Mutating a nanobody against a DUF971 domain-containing protein

The target is a DUF971 domain-containing protein from a Chloroflexota bacterium.

Target sequence: MSEERPRPVQIAVYRRSRVMRVGWSDEHESEHPWEHLRWNCPCAECQGEMGVPGRLRFTERLTEDQTSMVDAVEVGRYAVQPIWQDGHSTGIYSFDLLRRLCQCPECRSAAATGP

Starting nanobody sequence, numbered like the target simply by position along the chain: QVQLQESGGGLVAAGGSLRLSCAASGNIFGIIDEGWYRQAPGKERELVASITSYGRTDYADSVKGRFTISRDNAKNTVYLAMASLKPEDTAVYYCAAIKFDGSSLIIMVDDEYDYWGQGTQVTVSS

Here is the predicted structure of the unmutated complex.
């Protein structure tokens, strides 16, 4: 019947493909290219807050080090915290955020067909 | 434990075709990524093609457009269809798999696969 929210049952971070893939309790598998995650980093430095624009607003390109994930840790059973090669680790991606950011073909198609 | 068994290798003339099969058996729950590797004499083993549980495929540049990886989930079998074969494709071909064991929510996946078949010889004559 009605379920509350899908939750991750596995998260695999692929070093060669440079992608995070998440298996969900509703049997969906989400895909998150590392660069896409970094562009959507939710931390205050990246996105800005309280009238101060974030650093990503002024960024034309991300470097390889900025988009190289060296580790990831679970936060409070509700989020993932990637650790990037450039030393950045302030982004806490809630599982709800990860689900919304999915870049698999199915999810990209659903997002594009807004009518 | 997972057992992987390759079949379909053999001798073929240049320009010819072969289809390799990799049947998985045993405790196959949790396989998330499968691939084909090859190793020619005196060379390091190299990734040829891979396929994930949701169907994403990747190919080495040297085989793009000639090789196709696919999976039949009902048979737990991964295929490598090889066309326009060249003498440089001569190698032992190995099937490999990554299995998620479920002990940790987040795993870092290295470029090395955990389970391997015994290999099947492909020889392309000129």
């Amino acid at each position: 019947m009605s379920e509350e929210r899908p939750r991750p049952v596995q998260i695999a971070v692929y070093r060669r493909s440079r992608v995070m893939r998440v298996g969900w309790s509703d049997e969906h598998e989400s895909e998150h290219p590392w660069e896409h995650l970094r562009w959507n980093c939710p931390c205050a430095e990246c996105q800005g807050e309280m009238g101060v624009p974030g650093r990503l607003r002024f960024t034309e390109r991300l470097t390889e080090d900025q988009t190289s994930m060296v580790d990831a840790v679970e936060v409070g059973r509700y989020a993932v915290q990637p650790i990037w090669q450039d030393g950045h680790s302030t982004g806490i991606y809630s599982f709800d955020l990860l689900r919304r950011l999915c870049q698999c073909p199915e999810c990209r198609s659903a997002a594009a067909t807004g009518p | 434990q997972v057992q992987l068994q390759e079949s379909g290798g053999g001798l073929v003339a240049a320009g010819g075709s072969l289809r390799l099969s990799c049947a998985a058996s045993g405790n196959i729950f949790g396989i998330i990524d499968e691939g084909w590797y090859r190793q020619a004499p005196g060379k390091e083993r190299e990734l040829v093609a891979s396929i994930t549980s949701y169907g994403r495929t990747d190919y080495a540049d040297s085989v793009k457009g000639r090789f196709t990886i696919s999976r039949d989930n009902a048979k737990n079998t991964v295929y490598l269809a090889m066309a326009s074969l060249k003498p440089e494709d001569t190698a032992v071909y190995y099937c490999a798999a990554i299995k998620f064991d479920g002990s940790s929510l987040i795993i870092m996946v290295d470029d090395e696969y955990d389970y391997w078949g015994q290999g099947t010889q492909v020889t392309v004559s000129s």

Every structure and every binding outcome described here was computed; none was measured.

The first mutant carried F100H in CDR3 of the starting design, which was the first incumbent. It was predicted to bind about as well, so the incumbent stayed. F100 had packed against the target's Q10, and H100 made no lasting contact with the target. Elsewhere, the binder's T52 gained a hydrogen bond to E29 of the target and packed against it. These new contacts may have offset the loss of the aromatic one.

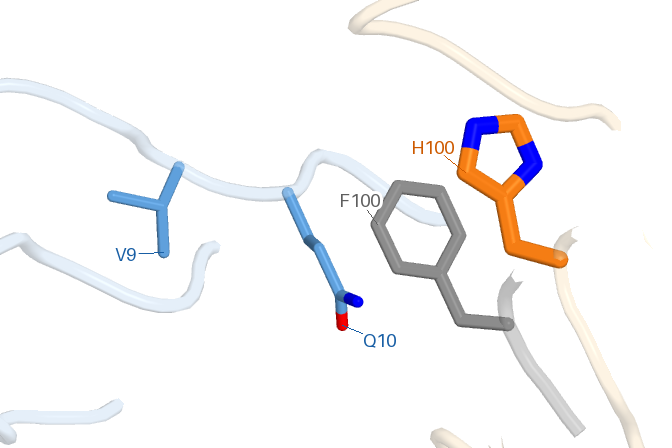
F100H, with the old side chain in gray, the new one in orange, and target residues V9 and Q10 in blue. The close-ups each come from a single predicted structure, whose polar contacts are dashed; the text follows the consensus of the predictions, so the two can differ.

The next mutant combined R56D in CDR2 with L105Y, I106V and D111Q in CDR3. Predicted affinity fell, and the incumbent was kept. In the incumbent, R56 formed a salt bridge with the target's E31 but also lay near the like-charged R21. L105 packed on P8, V9, Q10, I11 and E74, I106 on I11, A72, V73, E74 and V80, and D111 on R16, with a hydrogen bond to that residue's backbone. The mutant's modelled placement was too uncertain to show what replaced these contacts. The four mutations came together, so none can be singled out.

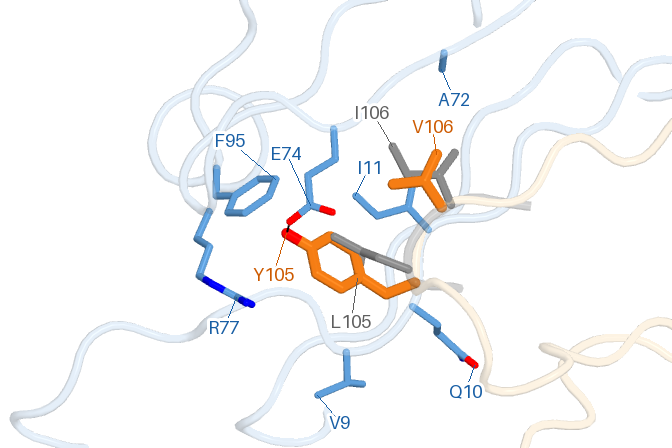
L105Y and I106V beside target residues V9, Q10, I11, A72, E74, R77 and F95.

D111F, a single mutation near the end of CDR3, was then tried on the same incumbent. The mutant was inferior by the score and was set aside. D111 had packed on the target's R16 and hydrogen-bonded to its backbone. Phenylalanine is bulky and nonpolar, and its side chain cannot form that hydrogen bond, which may explain the drop. The model did not place F111 reliably, so its new surroundings are unknown.

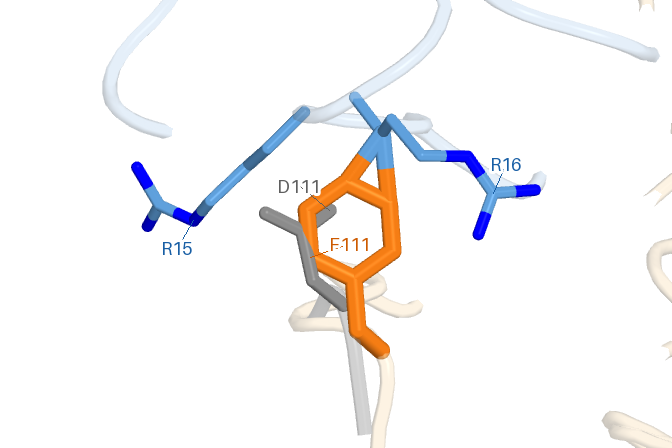
D111F beside target residues R15 and R16.

In CDR2, Y54R gave a mutant whose predicted binding was essentially unchanged, and the incumbent remained in place. Y54 had packed on the target's R21 and hydrogen-bonded to E31; R54 packed on E27 instead, a partner of opposite charge. Other binder residues gained contacts too: I32 with Q10, T52 with E29, and D58 with R21 through a salt bridge. Gains and losses may roughly have cancelled.

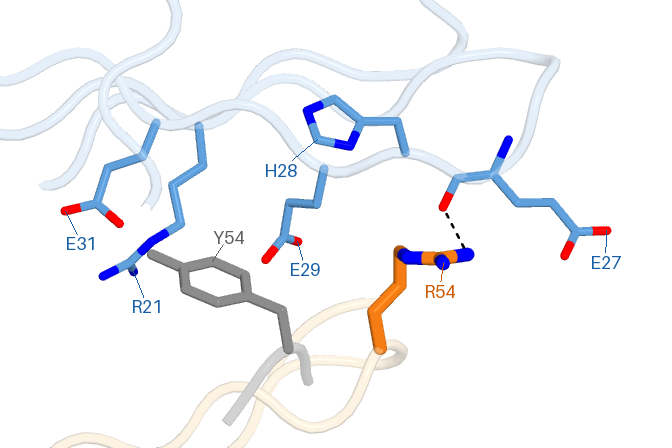
Y54R beside target residues R21, E27, H28, E29 and E31.

Another mutant joined R56Y in CDR2 to F100L, I106T and V109F in CDR3. It was predicted to bind worse than the incumbent, which was retained. V109 had used its backbone to hydrogen-bond with the backbones of the target's V13 and R15, while its side chain packed on Y14. I106 had filled a largely nonpolar patch around I11, A72 and V73, a role that the smaller, more polar threonine may suit less well. Still, no trustworthy placement emerged, and the four effects cannot be separated.

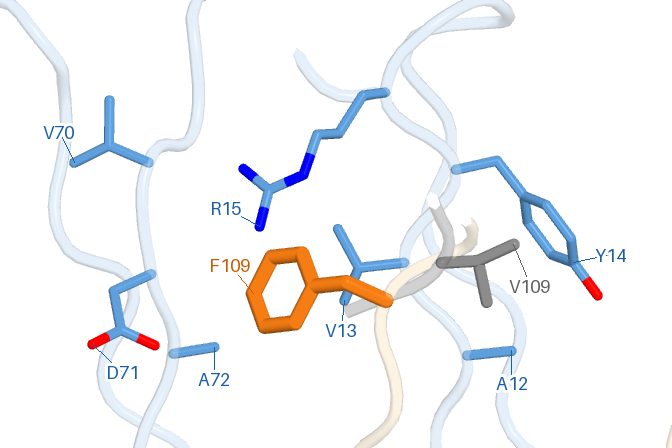
V109F beside target residues A12, V13, Y14, R15, V70, D71 and A72.

V109E tested position 109 by itself. Predicted binding was weaker, and the incumbent did not change. The valine side chain had packed on the target's Y14, between backbone hydrogen bonds to V13 and R15. Glutamate puts a negative charge where a small nonpolar group had been, a plausible reason for the loss. With the interface poorly resolved in the model, the fate of the backbone pairing is unclear.

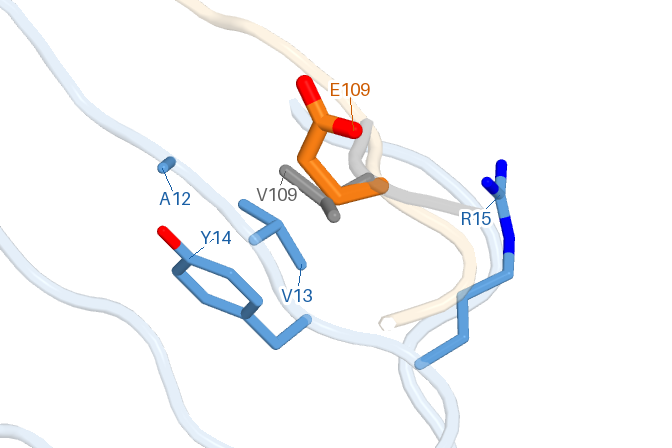
V109E beside target residues A12, V13, Y14 and R15.

The following mutant changed both CDR1 and CDR3, with I32L, D33S, F100M and V109F. By the score it was inferior, so the incumbent carried on. I32 had made only slight contact with the target's Q10, A12 and Y14, whereas D33 and V109 both packed on Y14 and F100 packed on Q10. Three of the four mutations thus altered side chains with clear contacts. The prediction gave no dependable view of the new ones, and the cause cannot be assigned to any one mutation.

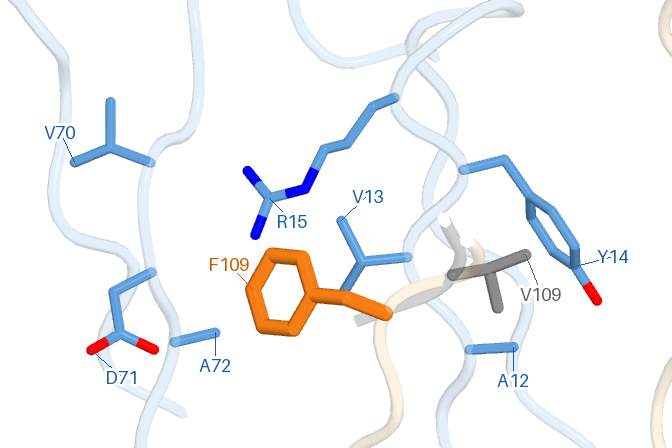
V109F beside target residues A12, V13, Y14, R15, V70, D71 and A72.

I107R placed a long, positively charged side chain in the middle of CDR3. Predicted affinity rose, and this mutant became the new incumbent. R107 kept the backbone hydrogen bonds that I107 had made with the target's I11 and V13, but lost the packing on A12. Meanwhile Y54 came to pack on E27 and H28, and R56 gained a hydrogen bond to the backbone of E29; M108 lost its packing on R15. The gain may owe something to these CDR2 contacts, since the model shows no new contact made by the arginine side chain itself.

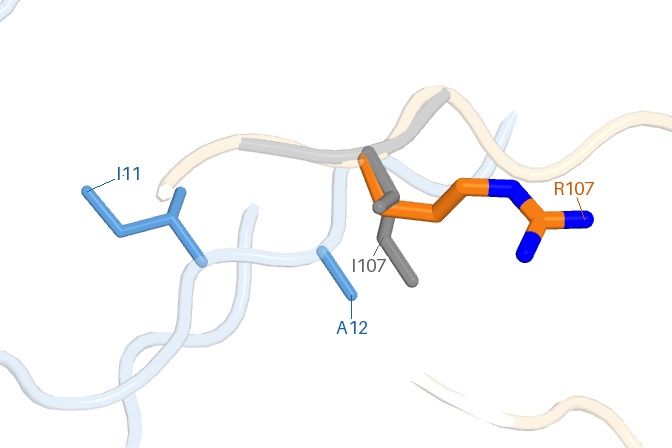
I107R beside target residues I11 and A12.

D111N, made on the I107R incumbent, left predicted affinity about where it was, and the mutant was not carried forward. In this incumbent D111 packed on the target's R16, and N111 touched it only lightly. Asparagine is close to aspartate in size and is still polar, though uncharged. The negative charge therefore seems to matter little here, at least in the prediction.

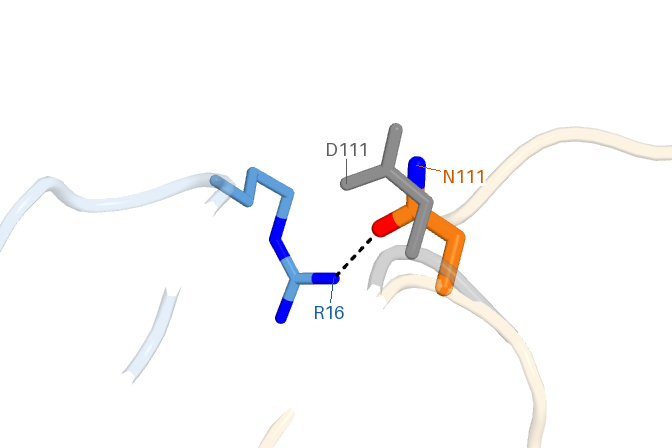
D111N beside target residue R16.

L105S replaced a large nonpolar side chain in CDR3 with a small polar one. The mutant was predicted to bind worse, and the incumbent was kept. L105 had packed on P8, V9, Q10, I11, E74 and F95 of the target, with its backbone hydrogen-bonded to that of I11. S105 retained only a hydrogen bond to E74. S53 gained a hydrogen bond to Q10, but R56 lost its bond to the backbone of E29 and F100 its packing on Q10. The lost nonpolar contact is the likeliest reason for the decline.

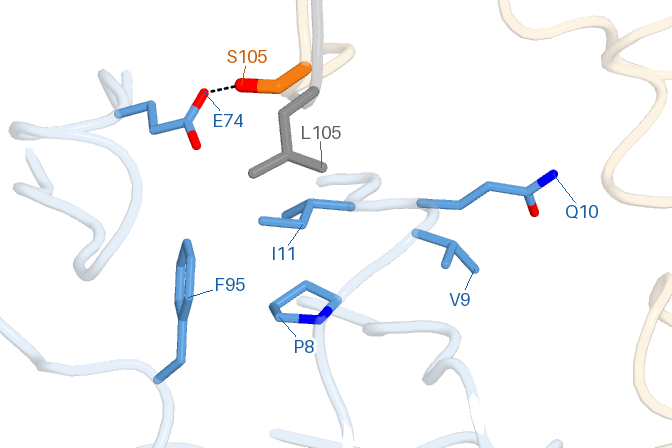
L105S beside target residues P8, V9, Q10, I11, E74 and F95.

Y54G removed the side chain at position 54 altogether. Predicted affinity decreased, and the incumbent held its place. Y54 had packed on the target's G23, E27, H28 and E29, and G54 had no stable contact with any of them. The binder's D110 did begin to pack on R15, but that evidently did not compensate. Glycine has no side chain to cover this surface, which probably accounts for the result.

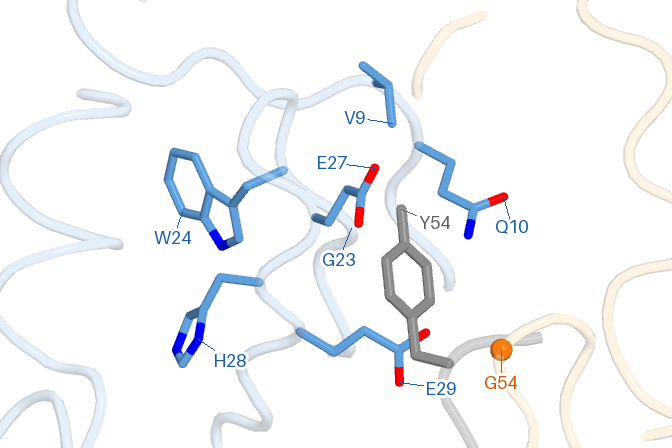
Y54G beside target residues V9, Q10, G23, W24, E27, H28 and E29.

R56S shortened a charged CDR2 side chain to a small polar one. The mutant was superior by the score and became the incumbent. R56 had formed salt bridges with the target's E29 and E31 and a hydrogen bond to the backbone of E29, yet it also packed against R21, which carries the same charge. S56 gave up the salt bridges but still packed on R21 and hydrogen-bonded to E29. Relief from the like charge may have outweighed what was lost, including L105's packing on Q10.

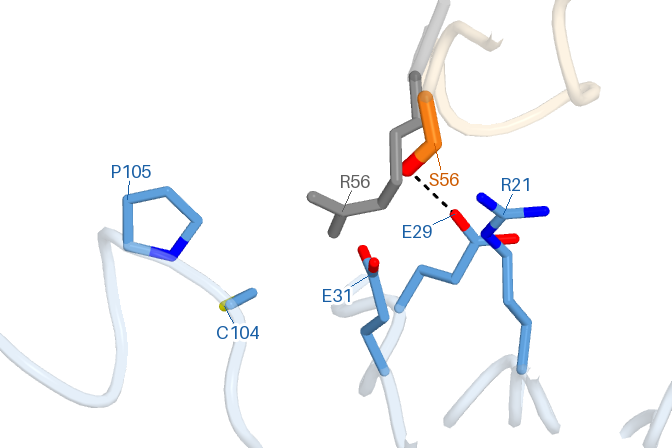
R56S beside target residues R21, E29, E31, C104 and P105.

L105G was then made on the R56S incumbent. Predicted binding was weaker, and the mutant was dropped. L105 had packed on the target's P8, V9, I11, E74 and F95 and paired through its backbone with I11. G105 only grazed I11 and E74, and the backbone hydrogen bond was gone. As with serine at this position, losing the large nonpolar side chain is the probable cause.

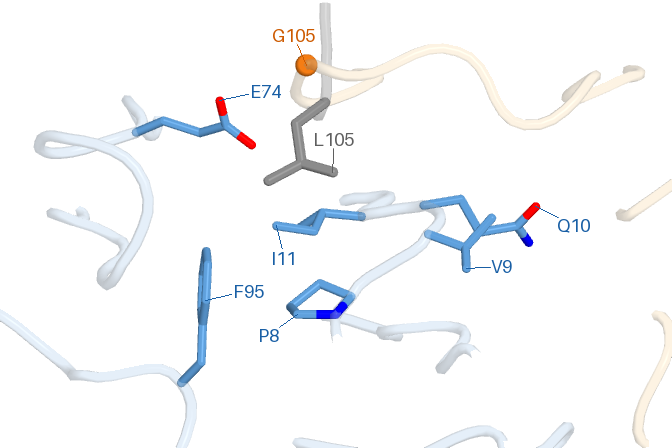
L105G beside target residues P8, V9, Q10, I11, E74 and F95.

T52S took a single methyl group from a CDR2 side chain. The mutant was predicted to bind better, and it replaced the incumbent. S52 kept the hydrogen bond that T52 had made to the target's E29. Around it, S53 gained a hydrogen bond to Q10, and Y54 gained packing on Q10 and a hydrogen bond to the backbone of W24, while L105 lost its packing on P8 and F95. The smaller residue may have let CDR2 settle more closely, though the contacts do not prove it.

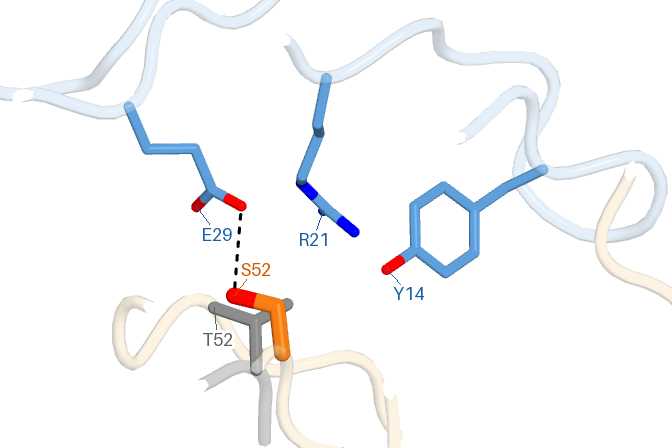
T52S beside target residues Y14, R21 and E29.

Four mutations were next combined: I28T in CDR1, Y54F in CDR2, and M108F and V109I in CDR3. Predicted affinity increased, and this mutant became the incumbent. Position 28 had no steady contact before or after. F54 lost the hydrogen bond to the backbone of the target's W24, but kept the packing on Q10, G23, E27, H28 and E29 and added V9. M108 had packed on V13 and D71; F108 reached R15, M69, V70 and A72 as well. I109 preserved every contact of V109. The broader aromatic contact at 108 may have helped, but the individual contributions were not separated.

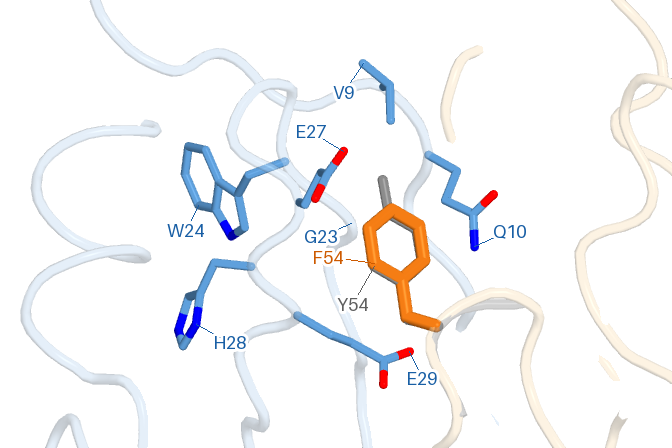
Y54F beside target residues V9, Q10, G23, W24, E27, H28 and E29.

Finally came I32L and D33L in CDR1 with I106A and I109M in CDR3. This mutant was predicted to bind far worse, and the incumbent stood. I32 had packed on the target's Q10, D33 had packed on and hydrogen-bonded to Y14, I106 had packed on I11, A72, V73 and E74, and I109 had packed on Y14 between its backbone bonds to V13 and R15. Leucine cannot replace the hydrogen bond of D33, and alanine fills much less space than isoleucine. Either could have contributed, but the model gave no reliable new contacts and the mutations were not tested apart.

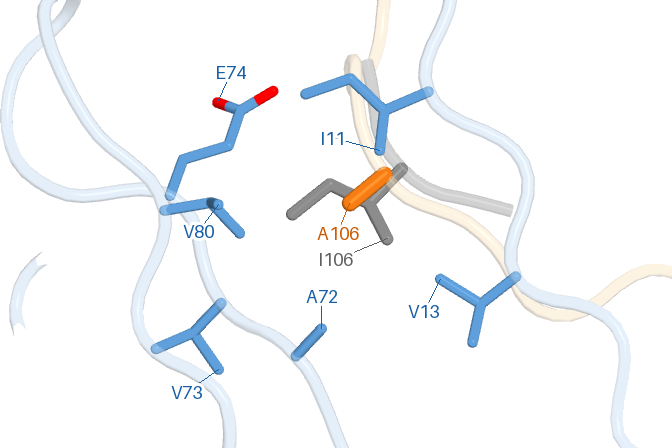
I106A beside target residues I11, V13, A72, V73, E74 and V80.

The overall best was therefore the mutant carrying I107R, R56S, T52S and the set I28T, Y54F, M108F and V109I, with predicted binding far stronger than that of the starting design.

Final nanobody sequence: QVQLQESGGGLVAAGGSLRLSCAASGNTFGIIDEGWYRQAPGKERELVASISSFGSTDYADSVKGRFTISRDNAKNTVYLAMASLKPEDTAVYYCAAIKFDGSSLIRFIDDEYDYWGQGTQVTVSS

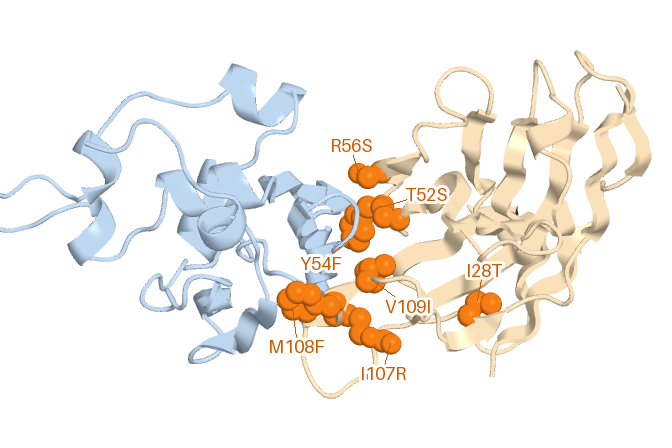
The whole final complex, with the target in pale blue, the binder in pale orange, and the side chains that differ from the start as orange spheres.

Taken together, the predictions favor a CDR3 that runs along the target's stretch from V9 to R15, with the backbones of binder positions 105, 107 and 109 hydrogen-bonded to it. Position 105 calls for a large nonpolar side chain: leucine outdid serine and glycine when each was tested alone. Position 106 probably wants isoleucine against I11, A72 and V73, although valine, threonine and alanine were tried only in combinations. Position 107 accepted arginine, while 108 seems to suit a broad aromatic side chain. At 109, valine and isoleucine both fit against Y14, and glutamate is best avoided; phenylalanine and methionine appeared only in sets that fared worse.

In CDR2, the predictions favor small hydroxyl side chains at 52 and 56, both hydrogen-bonded to the target's E29, with serine at 56 avoiding a like charge beside R21. Position 54 needs a side chain that covers the surface around E27, H28 and E29: an aromatic one serves well, arginine was tolerated in the starting design, and glycine should be avoided. In CDR1, keeping D33 near Y14 looks prudent, though it was never tested alone. Position 111 tolerates aspartate or asparagine near R16, but not phenylalanine. Position 100 is more forgiving, since histidine there changed little.